Side-chain substitutions in a nanobody against a P27 family phage terminase small subunit

The starting design is a nanobody (VHH) of 121 residues that has no reliably modelled position on its target, a P27 family phage terminase small subunit. All structures and changes in binding described here are computational predictions, not experimental observations.

Target sequence: MEEITKWADLKKSSSYKQKRGKIKNSLLRYLDANNAKKEPFTDMVEQYMTLWDTFNQLGIDIARRGVSVNGTHGLKKNDSVPEQQKTNKQMMSILAYLGMNPENLPPPEGDDDDDTI

Starting design: QWQLVESGGGLVQAGGSLRLSCTASGRADDVDFSGWYRQTAGNEREWVAFIKTSGKTYYADSVKGRFTISRDNAKNTVYLQMNSLKPEDTAVYYCARGIQLIGYQLFPLYWGQGTPVTVSS

Residues are numbered sequentially along each chain, not by an antibody scheme. All substitutions are in the binder, whose three variable loops are CDR1, CDR2 and CDR3. Each trial is made on the running best and compared with it.

(1) With K52S, the binder is expected to bind far more tightly than the starting design. The complex now has a well-defined arrangement, in which S52 of CDR2 rests against I117, the last residue of the target chain. A small side chain plausibly leaves room for this residue where a long, charged lysine does not, although there is no dependable starting interface to compare. K52S is carried forward.

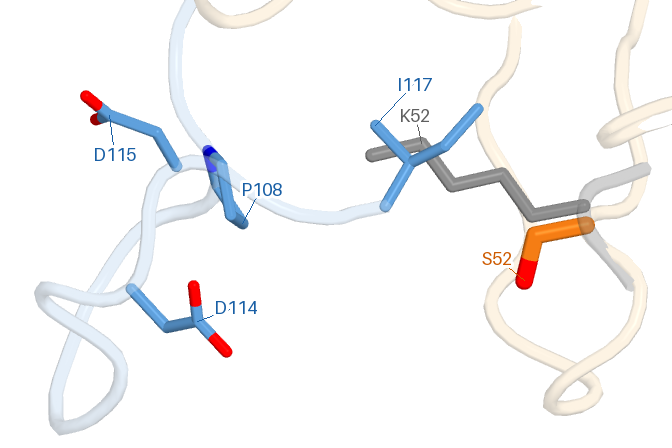
K52S, with the old side chain in gray, the new one in orange, and target residues P108, D114, D115 and I117 in blue. Only one of the repeated predictions is pictured each time, with dashes for its possible hydrogen bonds; the description keeps to bonds found in a majority of the models.

(2) Under D29E/Y104V, predicted binding is far worse. In the running best, D29 of CDR1 has no consistent partner. Y104 of CDR3, by contrast, lies against target L105, P107, P108, D115 and I117, pairs its backbone with that of L105, and hydrogen bonds to the backbone of D114. The variant cannot be placed reliably. Valine is probably too short to span this stretch of target loop, but its effect is not separated from that of D29E. Neither is kept.

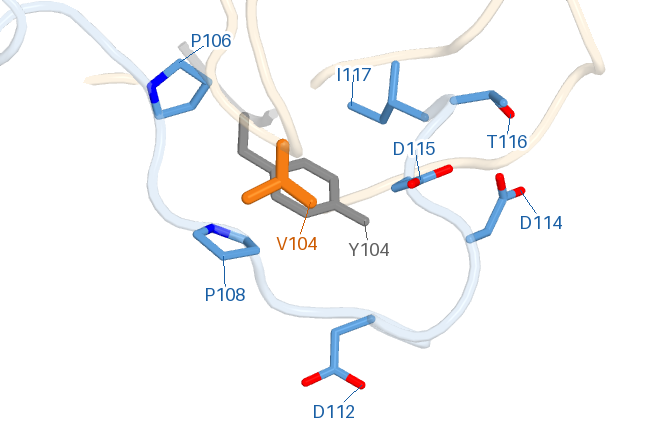
Y104V beside target residues P106, P108, D114, D115 and I117.

(3) For F33W/F50V, the prediction is better binding. In CDR1, F33 only grazes target I117, whereas the larger W33 sits against it. In CDR2, F50 contacts target E103 and L105, and V50 retains only L105, while the binder's framework residue W47 gains contact with target P106. Enlarging one hydrophobic side chain and trimming another may fit the target's tail more closely, though neither change can be credited alone. Both join K52S in the running best.

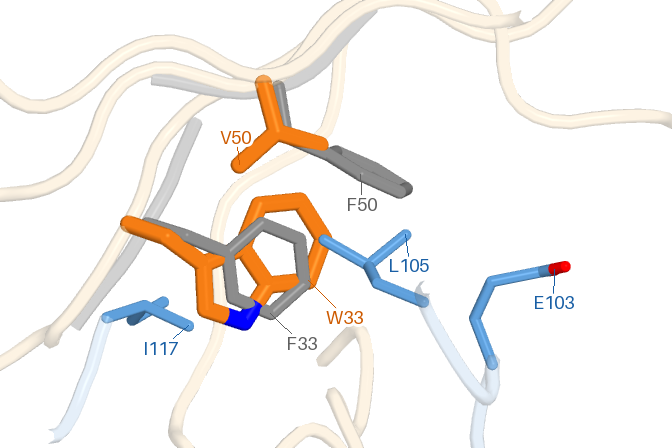
F33W and F50V with target residues E103, L105 and I117.

(4) With F107R, the binder is expected to bind far less tightly. F107 of CDR3 lies against target L27 and Y30, both helical, and the loop residue M100. With arginine, no clear binding mode emerges. The likely cause is the cost of bringing a charged group onto a largely nonpolar surface. The substitution is dropped.

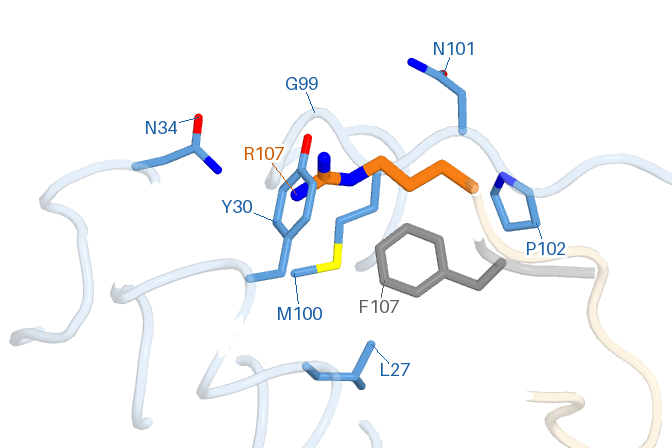
F107R, laid onto the earlier design's pose, near target residues L27, Y30, M100 and P102.

(5) Under L106W, modelled binding is far worse. L106 of CDR3 forms a backbone hydrogen bond with target E103, and its side chain meets target L105 and I117. The tryptophan variant has no settled position on the target. Its bulky ring system may not fit between those two residues without disturbing the backbone pairing. Leucine stays.

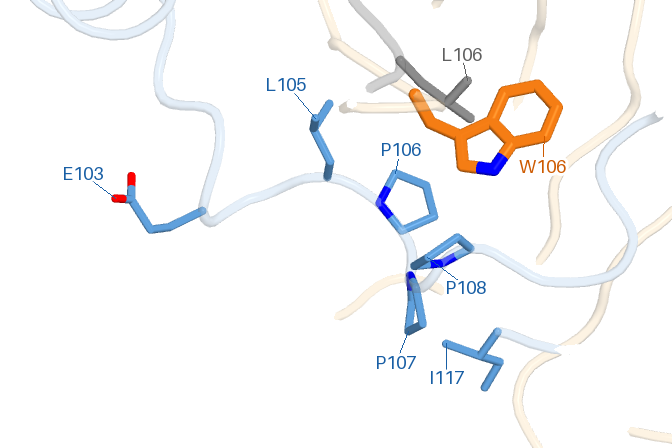
L106W among target residues E103, L105, P106 and I117.

(6) For D30Y, the prediction is far weaker binding. D30 of CDR1 lies against target K22 and forms a salt bridge with it, and the variant's placement is uncertain. Tyrosine both removes the negative charge and adds a large ring beside the lysine, so this trial cannot distinguish a lost attraction from crowding. The running best is unchanged.

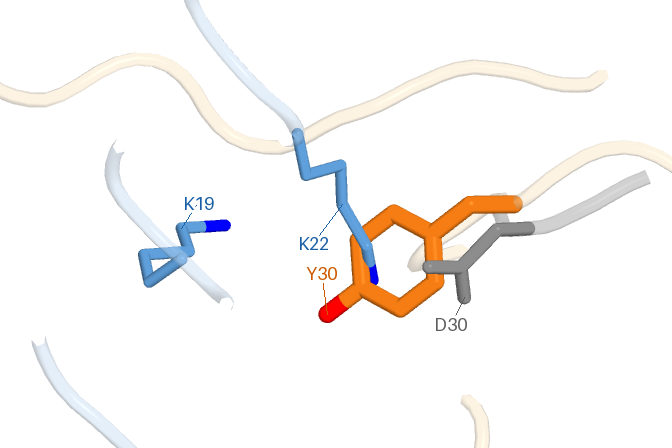
D30Y, superimposed on the earlier design's pose, with target residues K19 and K22.

(7) With F107V, the binder is expected to bind far less tightly. Valine keeps the contact with target M100 and adds P102, but gives up L27 and Y30. Elsewhere, binder D30 loses its salt bridge to target K22, and binder I99 loses target K22 and I23, although binder L101 gains target L95. The short, β-branched side chain may fill the site poorly and loosen the fit along the neighbouring helix. It is not kept.

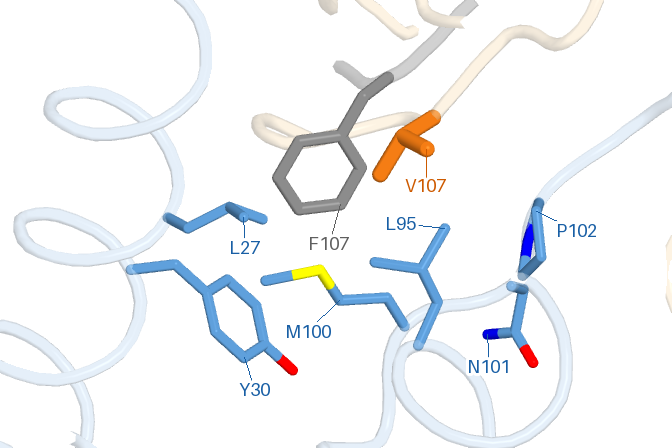
F107V with target residues L27, Y30, L95, M100 and P102.

(8) Under Q105H, predicted binding is far worse. Q105 of CDR3 only brushes target N88, M92, P102, E103 and N104, yet the histidine variant lacks a dependable pose. Such light contacts do not explain so large an effect. A rigid ring may simply be harder to accommodate here than a flexible amide. Glutamine is retained.

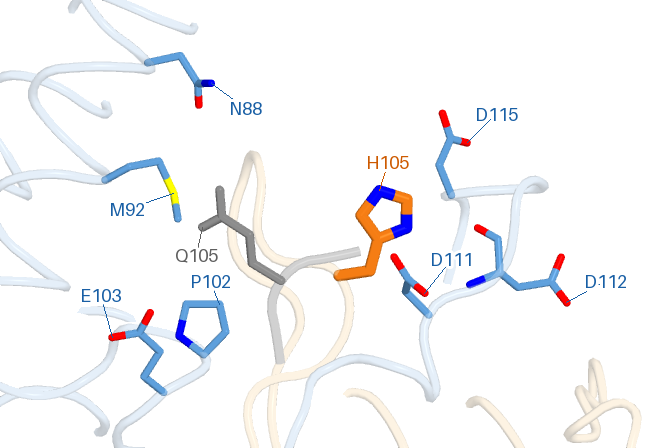
Q105H near target residues N88, M92, P102 and E103.

(9) For K56H/Y58T, the prediction is far weaker binding. Both CDR2 residues engage the target's tail in the running best: K56 hydrogen bonds to the backbone of target T116 and touches I117, while Y58 covers target L105 and I117. The variant has no well-defined interface. The shorter replacements may fail to reach these partners, but the loss cannot be assigned to either one. Both are set aside.

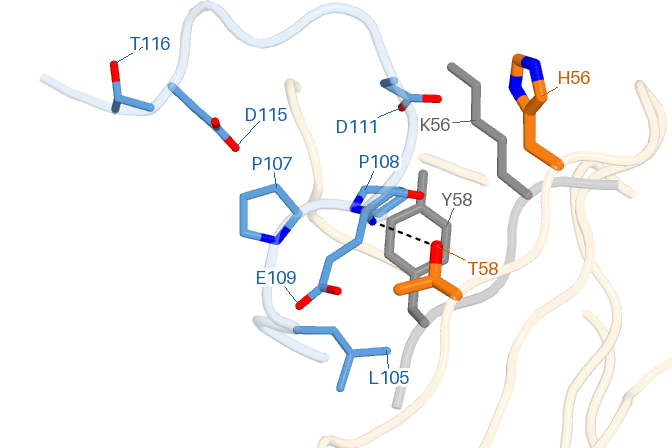
K56H and Y58T alongside target residues L105, P108, D115 and T116.

(10) With D30S/F107M, the binder is expected to bind about as tightly as the running best. S30 replaces the salt bridge to target K22 with a hydrogen bond, and M107 contacts target M100 and P102 instead of L27, Y30 and M100. Binder D29 gains packing against target R29 and binder S52 a hydrogen bond to the backbone of target I117, while binder I99 loses target K22. Neither the charge at position 30 nor the ring at 107 appears indispensable, although a gain at one could mask a loss at the other. The pair is not adopted.

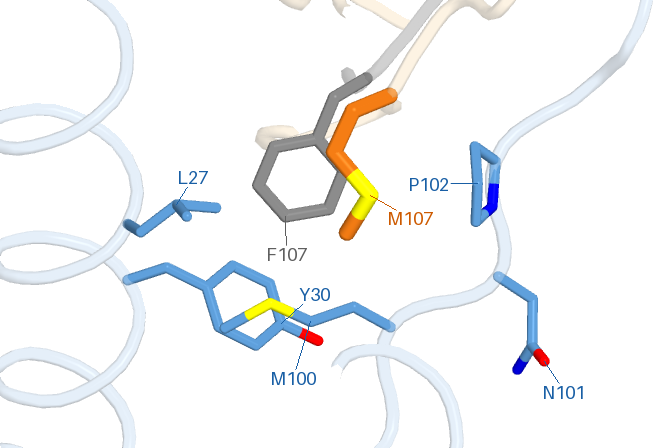
F107M with target residues L27, Y30, M100 and P102.

(11) Under D29S/Q105A, computed binding is far worse. In the present running best, D29 forms a salt bridge with target R29, and Q105 lies lightly against target N88, M92 and P102 to N104. The variant cannot be positioned with confidence. Serine removes the charge and alanine removes the amide and most of the side chain's reach, so either or both could be responsible. Neither is carried forward.

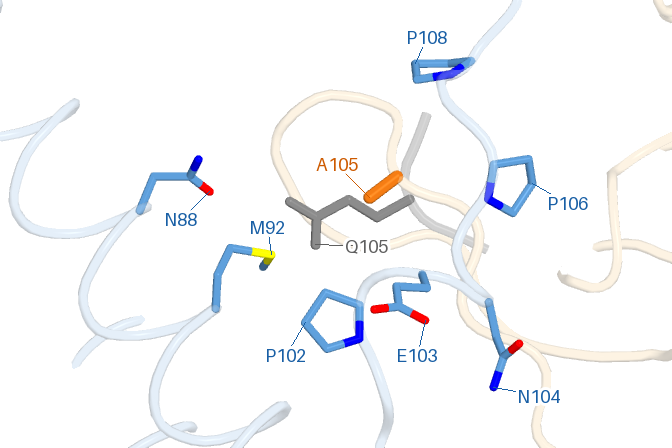
Q105A near target residues N88, M92, P102, E103 and N104.

(12) For Y58M, the prediction is essentially no change in binding. Methionine preserves tyrosine's contact with target L105 and exchanges target I117 for P108. Binder S52 gains a hydrogen bond to the backbone of target I117 and binder Y104 gains packing against target D115, while binder V50 loses target L105. These shifts appear to balance, suggesting that a long nonpolar side chain can stand in for the ring. The running best keeps Y58.

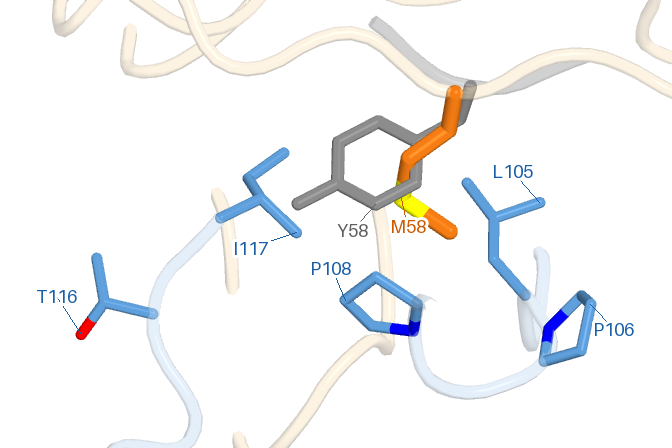
Y58M beside target residues L105, P108 and I117.

(13) With Y58A/Q105V, the binder is expected to bind far less tightly. No reliable arrangement of the complex remains. Alanine probably cannot cover target L105 and I117 as tyrosine does, and valine puts a branched, nonpolar group where glutamine approaches target N88 and its neighbours. Both explanations are plausible, and the trial isolates neither. The pair is dropped.

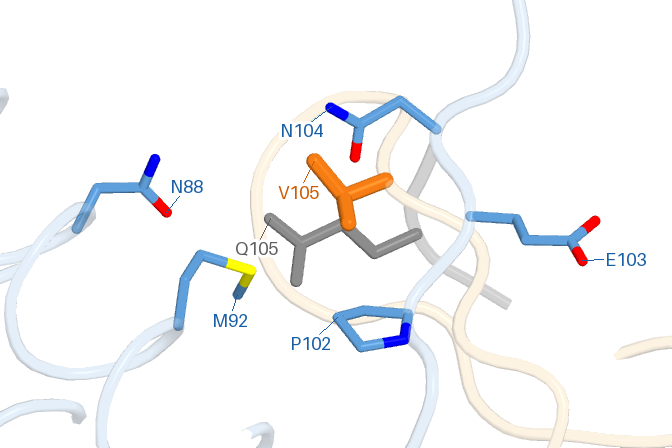
Q105V with target residues N88, M92, P102, E103 and N104.

(14) Under D32E/Q100V, predicted binding is worse. In CDR1, E32 preserves the salt bridges of D32 to target K19 and K22 and adds packing against K19. In CDR3, V100 keeps the backbone hydrogen bond to target K19 and still touches I117, but loses glutamine's contact with T116 and its hydrogen bond to the I117 backbone. Binder D30 also leaves target K22 for a salt bridge with R29, and binder F107 gains target S26. Losing the amide is a plausible cause, though the longer acid may contribute. Neither substitution is kept.

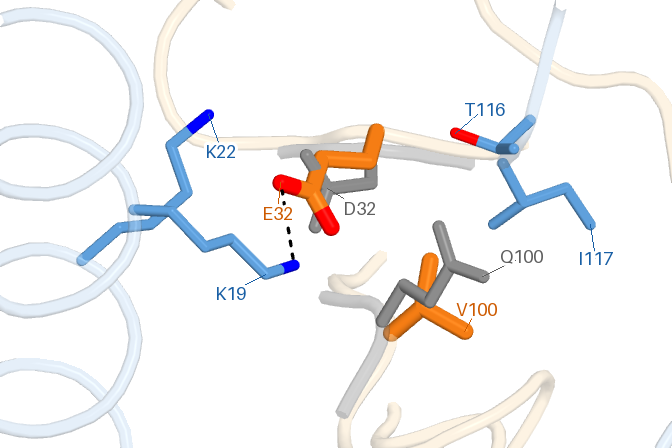
D32E and Q100V with target residues K19, K22, T116 and I117.

(15) For Q100W, the prediction is weaker binding. The backbone hydrogen bond to target K19 survives, but tryptophan lies against target L105 and gives up T116 and I117, including the hydrogen bond to the latter. New contacts from binder K56 to target P108 and from binder F107 to target S26 apparently do not compensate. Both replacements at position 100 thus suggest that glutamine helps secure the end of the target chain. Q100 stays.

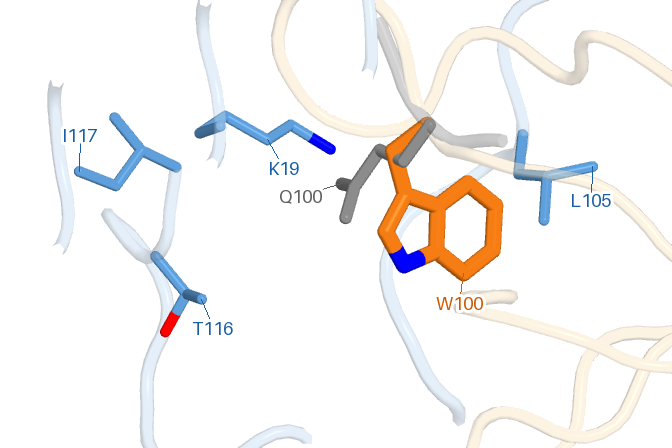
Q100W among target residues K19, L105, T116 and I117.

(16) With F107L, the binder is expected to bind more tightly. Leucine retains target M100 and trades L27 and Y30 for P102. Binder L109 shifts from target S26 to Y30, binder Y104 gains packing against target D115, and binder I99 loses target K22. Valine and methionine reach the same partners as leucine, so those contacts alone do not explain the gain. Leucine's length and shape may fit better, with L109 taking over at the vacated tyrosine. F107L is carried forward.

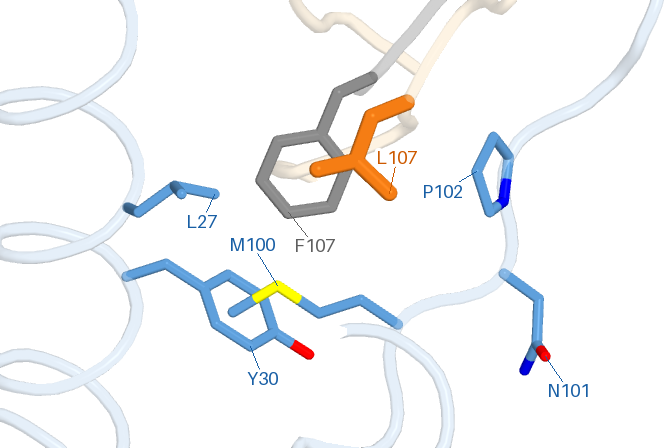
F107L with target residues L27, Y30, M100 and P102.

The best design overall is F33W/F50V/K52S/F107L. It has a well-defined modelled interface and is predicted to bind far better than the starting design.

Final design: QWQLVESGGGLVQAGGSLRLSCTASGRADDVDWSGWYRQTAGNEREWVAVISTSGKTYYADSVKGRFTISRDNAKNTVYLQMNSLKPEDTAVYYCARGIQLIGYQLLPLYWGQGTPVTVSS

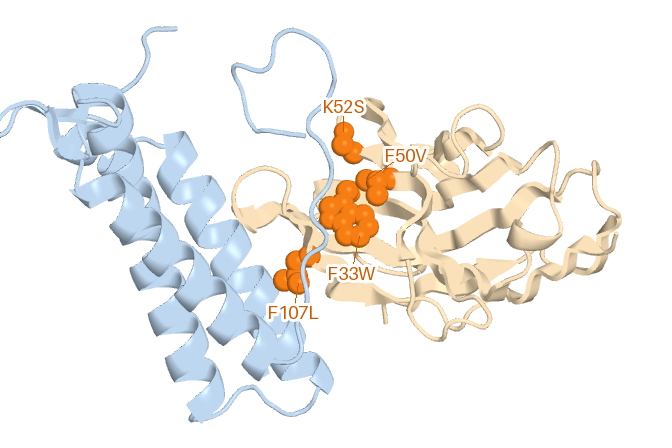
The whole final complex, with the target in pale blue, the binder in pale orange, and side chains that differ from the start as orange spheres.

The predictions favor a binder that encloses the target's C-terminal tail, especially L105 and I117. Binder W33, W47, V50, Y58, Y104 and L106 supply the nonpolar surface, the backbones of Y104 and L106 pair with the tail, and K56 and Q100 hydrogen bond near its end. Within this site, the preferred side chains are a small serine at binder position 52, glutamine at 100, leucine at 106, and tyrosine or methionine at 58. W33 and V50 are supported only as a pair.

Along the target's helices, binder D32 offers a negative charge to target K19 and K22, and binder Q105 hydrogen bonds to target N88. The aliphatic CDR3 residues I99, L101, I102 and L109 cover target I23, Y30, W52, F55 and M91, although none of the four is varied here. Beside target M100 and P102, the predictions favor leucine at binder position 107.

They disfavor lysine at binder position 52, arginine or valine at 107, and the rings tried at 30, 100, 105 and 106. Shortening K56, Y104 or Q105, or reducing Y58 to a small residue, also accompanies large predicted losses, but that evidence comes only from paired substitutions.